Student: The target is a YbgC/FadM family acyl-CoA thioesterase from Actinomycetota.

Target sequence: MPAFTYSLRVRFNECDPQRVAFNANYLTYIDIAITDLYRQHFDDSYAEVMESNGVDVVVAEANLKFLAPARFDEEIEVAITVERLGNTSMEVSSLISRDGEALVTAELRYVFVDIATWEKTPIPAPIRETMAKFGPA

Starting minibinder: SLFLSDDDDELTISLKLLGFDDDEESPDDDKGKIEAYVEFGKRSAFFIFSKPDFRFSFFEAVEIAERYFRRFS

Computed backbone of the complex, before any changes:
């Protein structure tokens, strides 16, 4: 099963004065990649998928390693792998790279919550079925 | 952002949103707080973030932790 990938170009406003991307933006890049995964595989926006299933998603844990910087105007690839689907949680790894060079590795744990109560809730079946397609090779 | 060097130390940041333990019910006494642990070379720092009326984001936690850590590097 292939990982999902998304490519983007680092913009000027994402960088510090030395033209290096602010480290917090790597979380945004991962979020953008996952949002695009939903767009491509549900024919709906992220917001529509979540709303129709009565859920939202919180990031409960993130472990980031910053190996090398992305710089202004560089094209980077954000690879997403769904490592585990629990009852209410989803564990995702991401490798952010430039021309095959690893820049950032991330391990994230997402938890699904009921939109009205904000209590943990099982992963909705349509989301579980789709996300299972992006597991490890 | 912190400058990363090819001959220098690895930067790692570990973040946890309290109250959302995997697949188990969680005590809610610290729900919504974010713990951040930052390592850069032999240096490390630990932060706890919260706002009274607003949930603190991982993005904001990374920004603040990095700025704080840089000032003491």
């Amino acid at each position: 099963m292939p990982a999902f990938t998304y490519s983007l170009r680092v913009r000027f406003n994402e960088c510090d004065p030395q033209r290096v991307a602010f480290n917090a933006n790597y979380l945004t890049y991962i979020d953008i990649a996952i949002t695009d995964l939903y767009r491509q595989h549900f024919d709906d926006s992220y917001a529509e998928v979540m709303e129709s299933n009565g859920v939202d998603v919180v990031v409960a844990e993130a472990n980031l390693k910053f190996l090398a910087p992305a710089r202004f105007d560089e094209e980077i690839e954000v690879a997403i792998t769904v490592e585990r689907l629990g009852n209410t949680s989803m564990e995702v790894s991401s490798l952010i790279s430039r021309d095959g060079e690893a820049l950032v590795t991330a391990e994230l744990r997402y938890v699904f919550v009921d939109i009205a109560t904000w209590e943990k809730t099982p992963i909705p079946a349509p989301i579980r079925e789709t996300m299972a397609k992006f597991g490890p090779a | 952002s912190l400058f990363l060097s090819d001959d220098d130390d690895e930067l790692t940041i570990s973040l946890k949103l309290l109250g959302f333990d995997d697949d188990e019910e969680s005590p809610d006494d610290d729900k919504g707080k974010i713990e951040a642990y930052v390592e850069f070379g032999k240096r490390s720092a630990f932060f706890i973030f919260s706002k009274p009326d607003f949930r603190f984001s991982f993005f904001e936690a990374v920004e603040i932790a990095e700025r704080y850590f840089r000032r003491f590097s």

Tutor: All structures and binding outcomes here are predictions from modelled interfaces, not measurements.

Student: What does R55->H/R70->Y do to the binder?

Tutor: It ranks higher and becomes the running best. Loop residue R55 gives up its contact with the target's W118, and helix residue R70 had only grazed the target's D16. Neither replacement holds a steady contact, so the interface doesn't explain the gain.

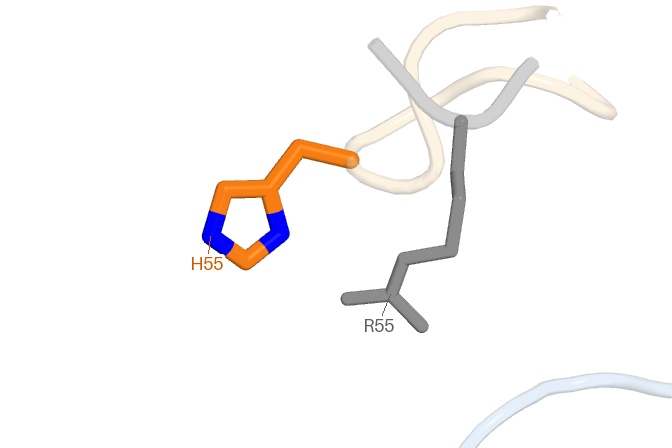
R55->H, with no target residue near enough to draw; close-ups show old side chains in gray, new ones in orange and target residues in blue. Throughout, dashed lines are the polar contacts of just the one model drawn; the text follows the consensus of the predictions, so the two can differ.

Student: Building on that, what about E10->Q/E66->K?

Tutor: The pair is predicted to bind more weakly. In the binder's loop, Q10 keeps the target's L67 but loses K65. On its helix, K66 drops the hydrogen bond E66 made to the target's N23. That bond may matter, though neither substitution is tried alone.

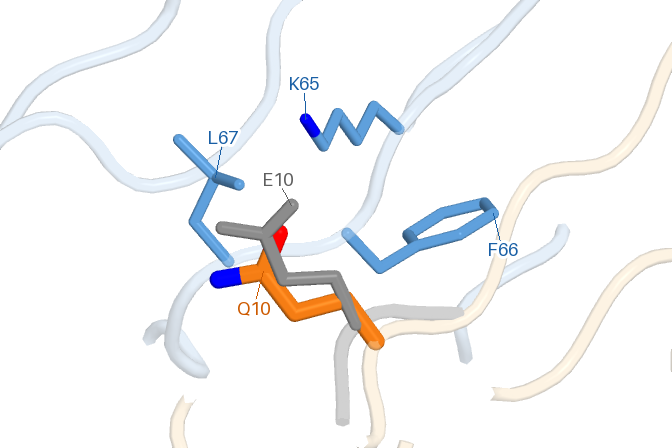
E10->Q beside target K65, F66 and L67.

Student: And I13->L/L15->F?

Tutor: That ranks far lower. Both sit on the binder's first strand, which pairs with a target strand. Their backbone bonds to L64 and A62 survive, but F15 leans against the target's V59 instead of A62, and the binder's helix loses contacts with N23 and N25. The ring may be too bulky here.

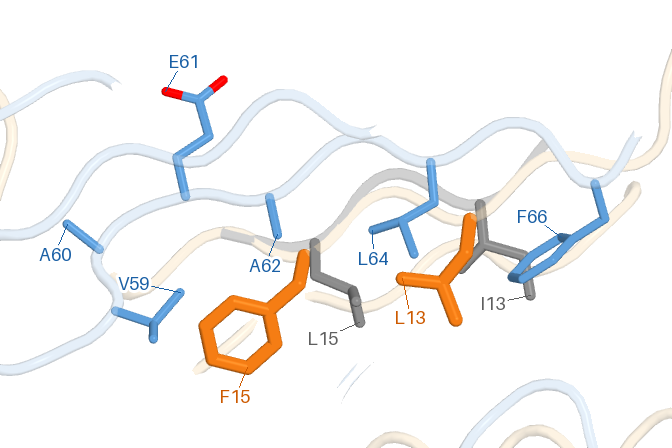
I13->L/L15->F with target V59 through A62, L64 and F66.

Student: How does L11->A/E24->Y fare?

Tutor: It ranks worse. Strand residue A11 still bonds to and touches the target's F66, but alanine offers that ring less hydrophobic surface, a plausible cost. In the loop, E24 only brushed the target's K120, and Y24 finds no lasting partner.

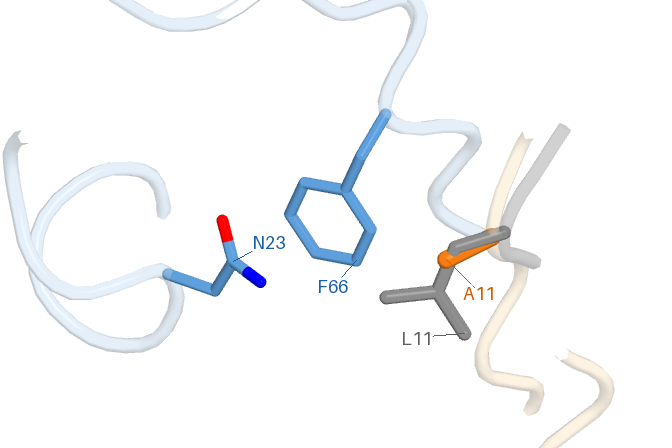
L11->A near target N23 and F66.

Student: What happens with E10->N/F20->I?

Tutor: The ranking is about level, so the running best stays. N10 retains the target's K65 and L67. Loop residue I20 keeps V111 and reaches A60, giving up V58, V113 and a backbone bond to R109. This hydrophobic patch seems to accept a smaller nonpolar side chain.

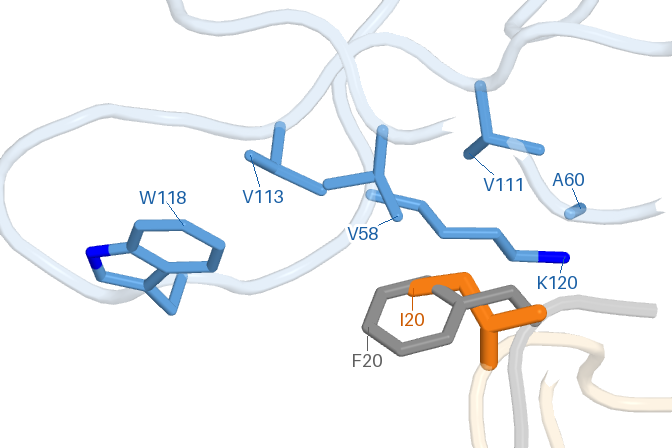
F20->I among target V58, A60, V111, V113, W118 and K120.

Student: Does S14->R/K16->R change anything?

Tutor: Predicted binding is essentially unchanged. On the pairing strand, R14 rests against the target's N63 where serine made a hydrogen bond, and R16, like lysine, only skims A60 and E61. Both positions appear to have room for long polar side chains.

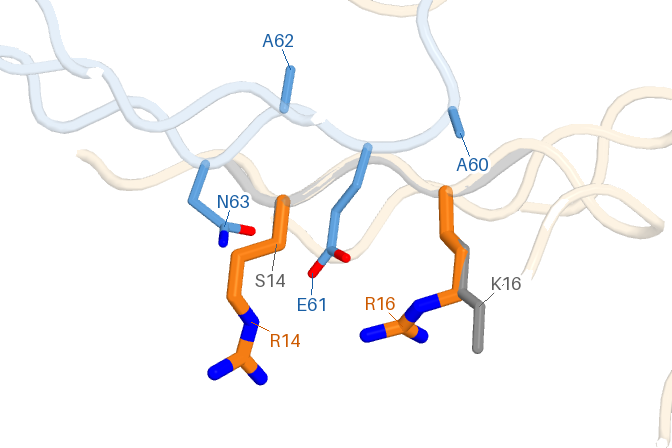
S14->R/K16->R opposite target A60 through N63.

Student: What about L11->F/L15->F?

Tutor: This is predicted to diminish binding sharply. F11 still meets the target's F66. F15 keeps its backbone bond but loses side-chain contact with A62, and the binder's F58 comes away from A60 and E61. Both designs with F15 fall steeply, which points to crowding there without proving it.

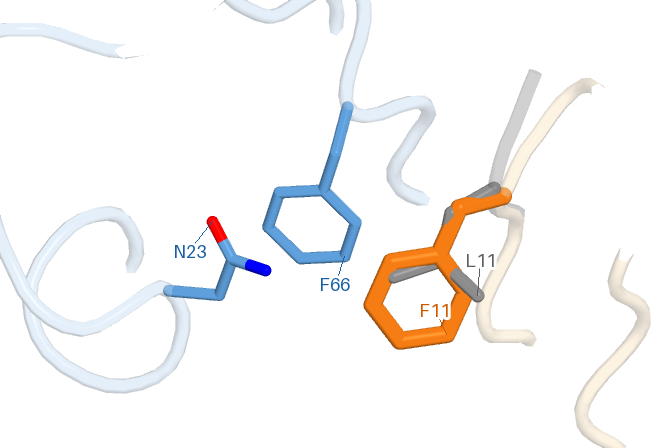
L11->F near target N23 and F66.

Student: And I13->K/F20->M?

Tutor: It ranks far worse. The variant cannot be placed reliably on the target, so its contacts are unknown. I13 lay against the target's F66, and a charge in that nonpolar spot is a likely problem, but M20 could contribute.

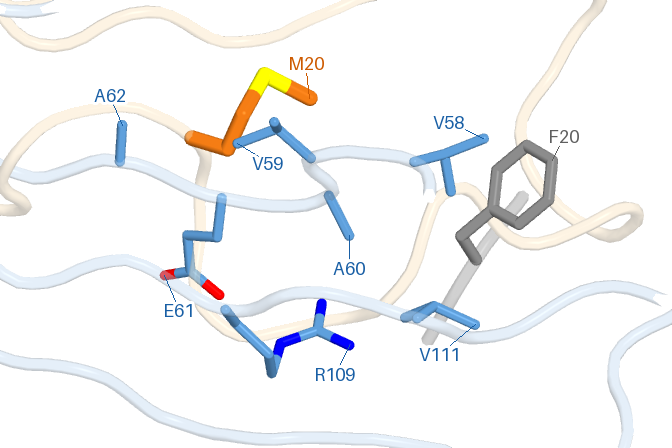
F20->M overlaid on the earlier pose, with target V58 through A62, R109 and V111.

Student: How about L4->Y/S14->T?

Tutor: This design is predicted to bind more tightly and becomes the running best. L4, in the opening loop, had no stable contact. Y4 hydrogen-bonds to the target's N23 and lies against F66, L67, A68 and P69, a site suited to a ring with a polar tip. T14 preserves serine's bond to N63. The new contacts suggest tyrosine drives the gain, though it isn't isolated.

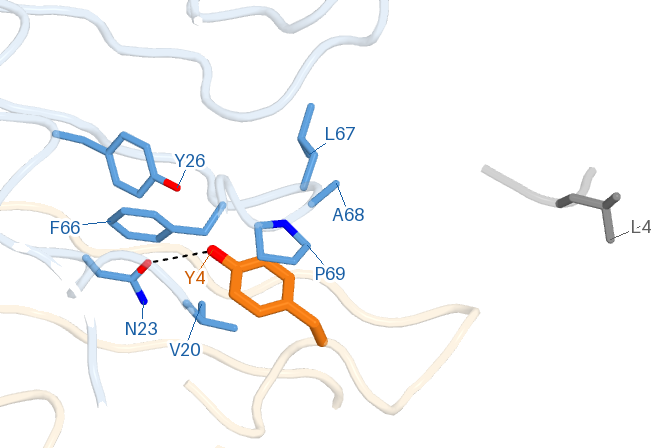
L4->Y with target V20, N23, Y26 and F66 through P69.

Student: From there, what does I34->Y/F54->V do?

Tutor: It ranks lower. Neither position had a steady contact. Now Y34, on the second strand, bonds to the backbone of the target's V59, and loop residue V54 touches L27 and V59. But the binder's L15 loses A62, and F20 loses its bond to R109. New contacts may be coming at the expense of established ones.

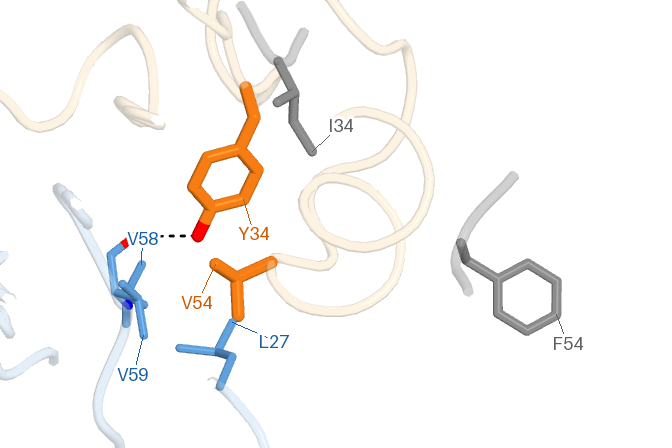
I34->Y/F54->V around target L27, V58 and V59.

Student: And L17->Y/I34->Y?

Tutor: Predicted binding is much weaker. Strand residue Y17 keeps leucine's contacts with the target's V58 and A60, and Y34 again bonds to V59. The same L15 and F20 contacts vanish, as does the salt bridge from the binder's D22 to R84. The repeated losses suggest Y34 disturbs the fit, and bulk at 17 may compound it.

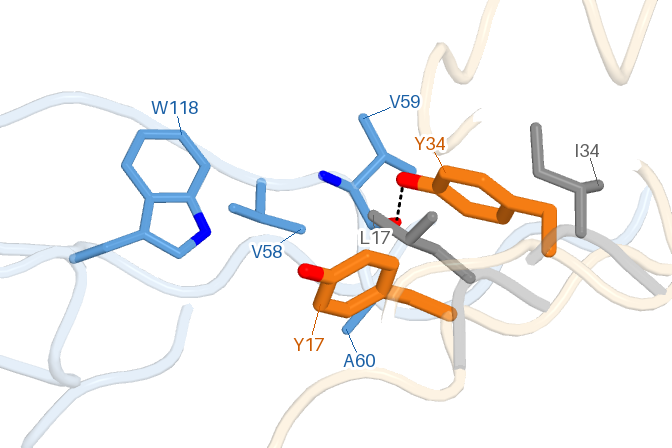
L17->Y/I34->Y near target V58, V59, A60 and W118.

Student: What about E10->K/F54->V?

Tutor: It ranks about the same. K10 keeps touching the target's L67 and adds a bond to its backbone, while V54 stays clear. Position 10 seems to tolerate either charge, and this result casts further suspicion on Y34 rather than V54.

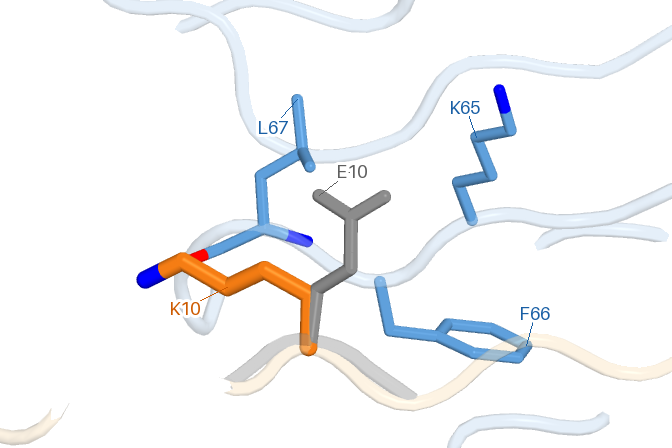
E10->K beside target K65, F66 and L67.

Student: How does L11->M/K31->N compare?

Tutor: It is predicted to diminish binding. M11 retains leucine's contacts with the target's F66, but neutral N31 cannot form the salt bridge that loop residue K31 made with the target's E119. Losing that charge pair is a plausible cause, although methionine may also fit less well.

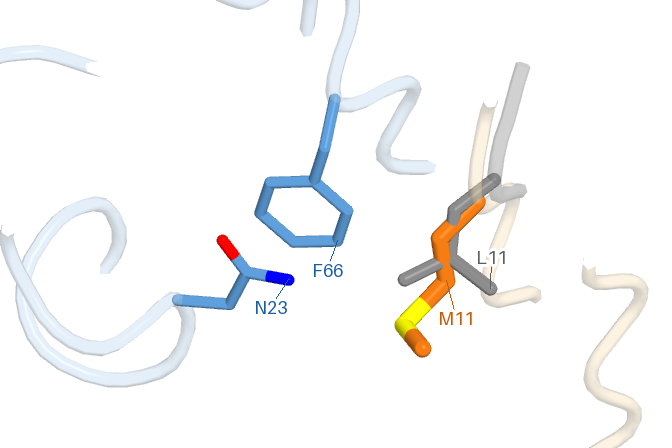
L11->M near target N23 and F66.

Student: And I13->V/E25->P?

Tutor: The pair ranks worse. V13 keeps the backbone bond to the target's L64 and the contact with F66. Loop residue P25 just grazes K120, where glutamate had no steady partner. The contacts don't settle whether the smaller side chain or a stiffer loop is responsible.

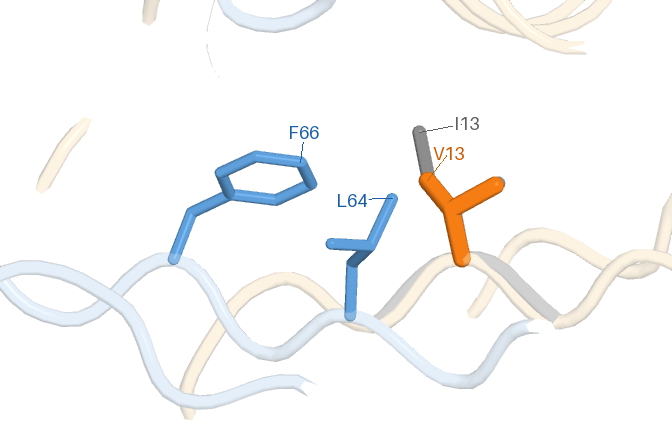
I13->V against target L64 and F66.

Student: What comes of Y4->W/D22->W?

Tutor: Weaker binding is predicted. W4 stays against the target's L67 through P69 but loses F66 and the N23 hydrogen bond. Loop residue D22 had salt bridges to the target's R84 and R109 and a bond to S89, despite the nearby acidic E91. W22 trades these for V58, A60 and V111. Hydrophobic bulk apparently doesn't repay the lost polar interactions.

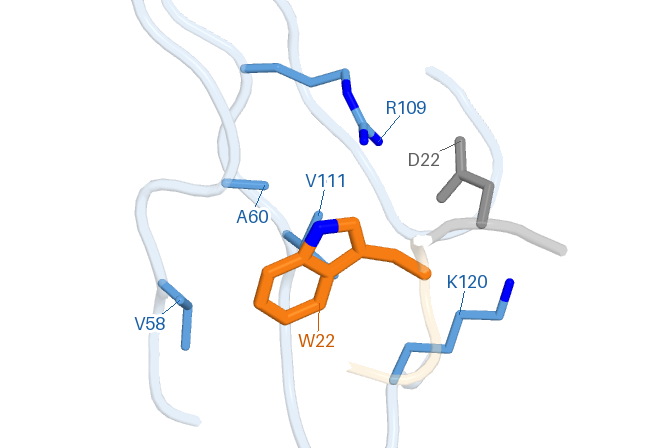
D22->W with target V58, A60, R109, V111 and K120.

Student: What about F54->V/F59->R?

Tutor: The ranking hardly moves. V54 again stays off the target. On the helix, F59 lay against the target's A24 and N25; R59 keeps A24 and hydrogen-bonds to N25 and T28. This partly polar surface seems to accept either chemistry.

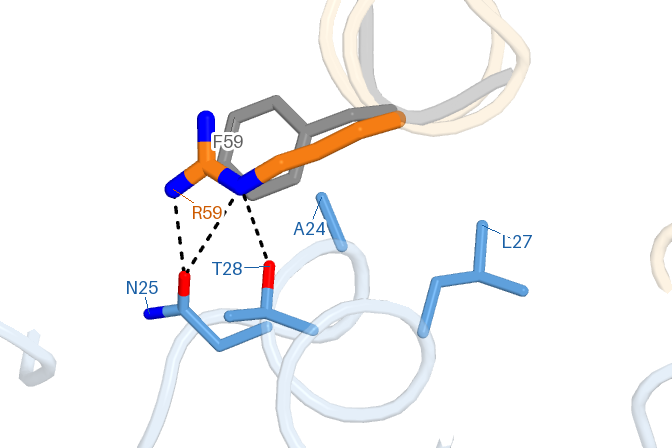
F59->R facing target A24, N25, L27 and T28.

Student: And S1->K/D23->L?

Tutor: It ranks lower. The terminal S1 only brushed the target's D16, and K1 holds nothing. L23 loses aspartate's backbone bond to the target's K120, while neighbouring D22 loses R84 and S89, and F20 loses V111. D23 may help position this loop.

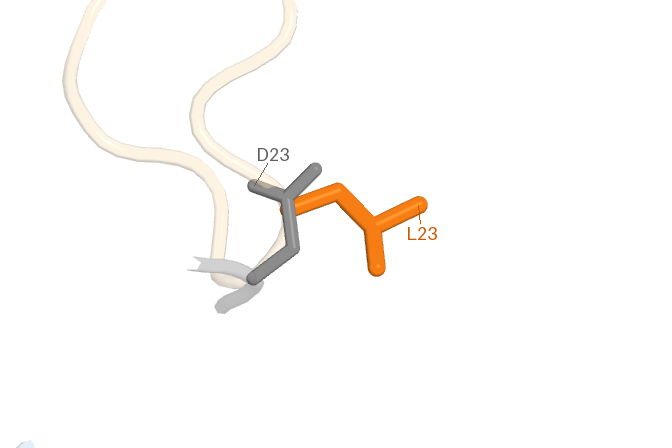
D23->L, with no target residue near enough to draw.

Student: Which design is best overall, then?

Tutor: The one from round nine, which carries L4->Y/S14->T/R55->H/R70->Y. It ranks higher than the start, and its interface is confidently predicted.

Final sequence: SLFYSDDDDELTITLKLLGFDDDEESPDDDKGKIEAYVEFGKRSAFFIFSKPDFHFSFFEAVEIAERYFYRFS

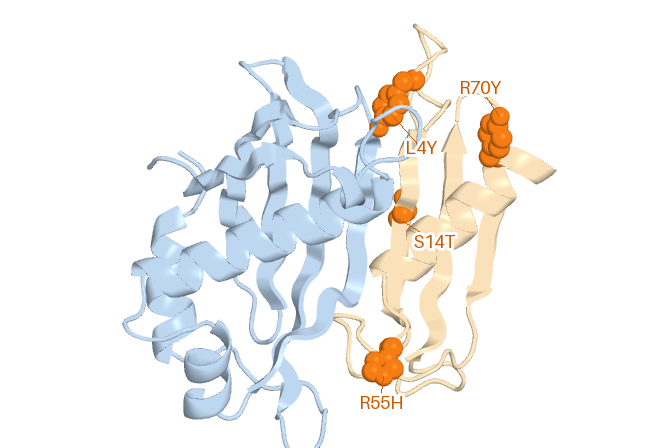
The final complex, with the target in pale blue, the binder in pale orange and the substituted side chains as orange spheres.

Student: What does this target want from a binder?

Tutor: The predictions favor a strand that pairs with the target's A60, A62, L64 and F66 through the binder's L17, L15, I13 and L11, all medium-sized aliphatic residues. They favor tyrosine at 4, reaching N23 and F66 through P69, and a hydrophobic residue at 20 over V111. The binder's loop does best with D22 facing R84 and R109, D23 beside it, and K31 opposite E119. On the helix, F58 covers the target's V59 through A62, V62 meets N23 and A24, and E66 bonds to N23. Binder positions 10, 14, 16, 54 and 59 look more forgiving.

Since substitutions come in pairs, the cautions are inferences: avoid rings at 11, 15, 17 and 34, a charge at 13, smaller side chains at 11 or 13, and trading the loop's polar contacts for hydrophobic bulk.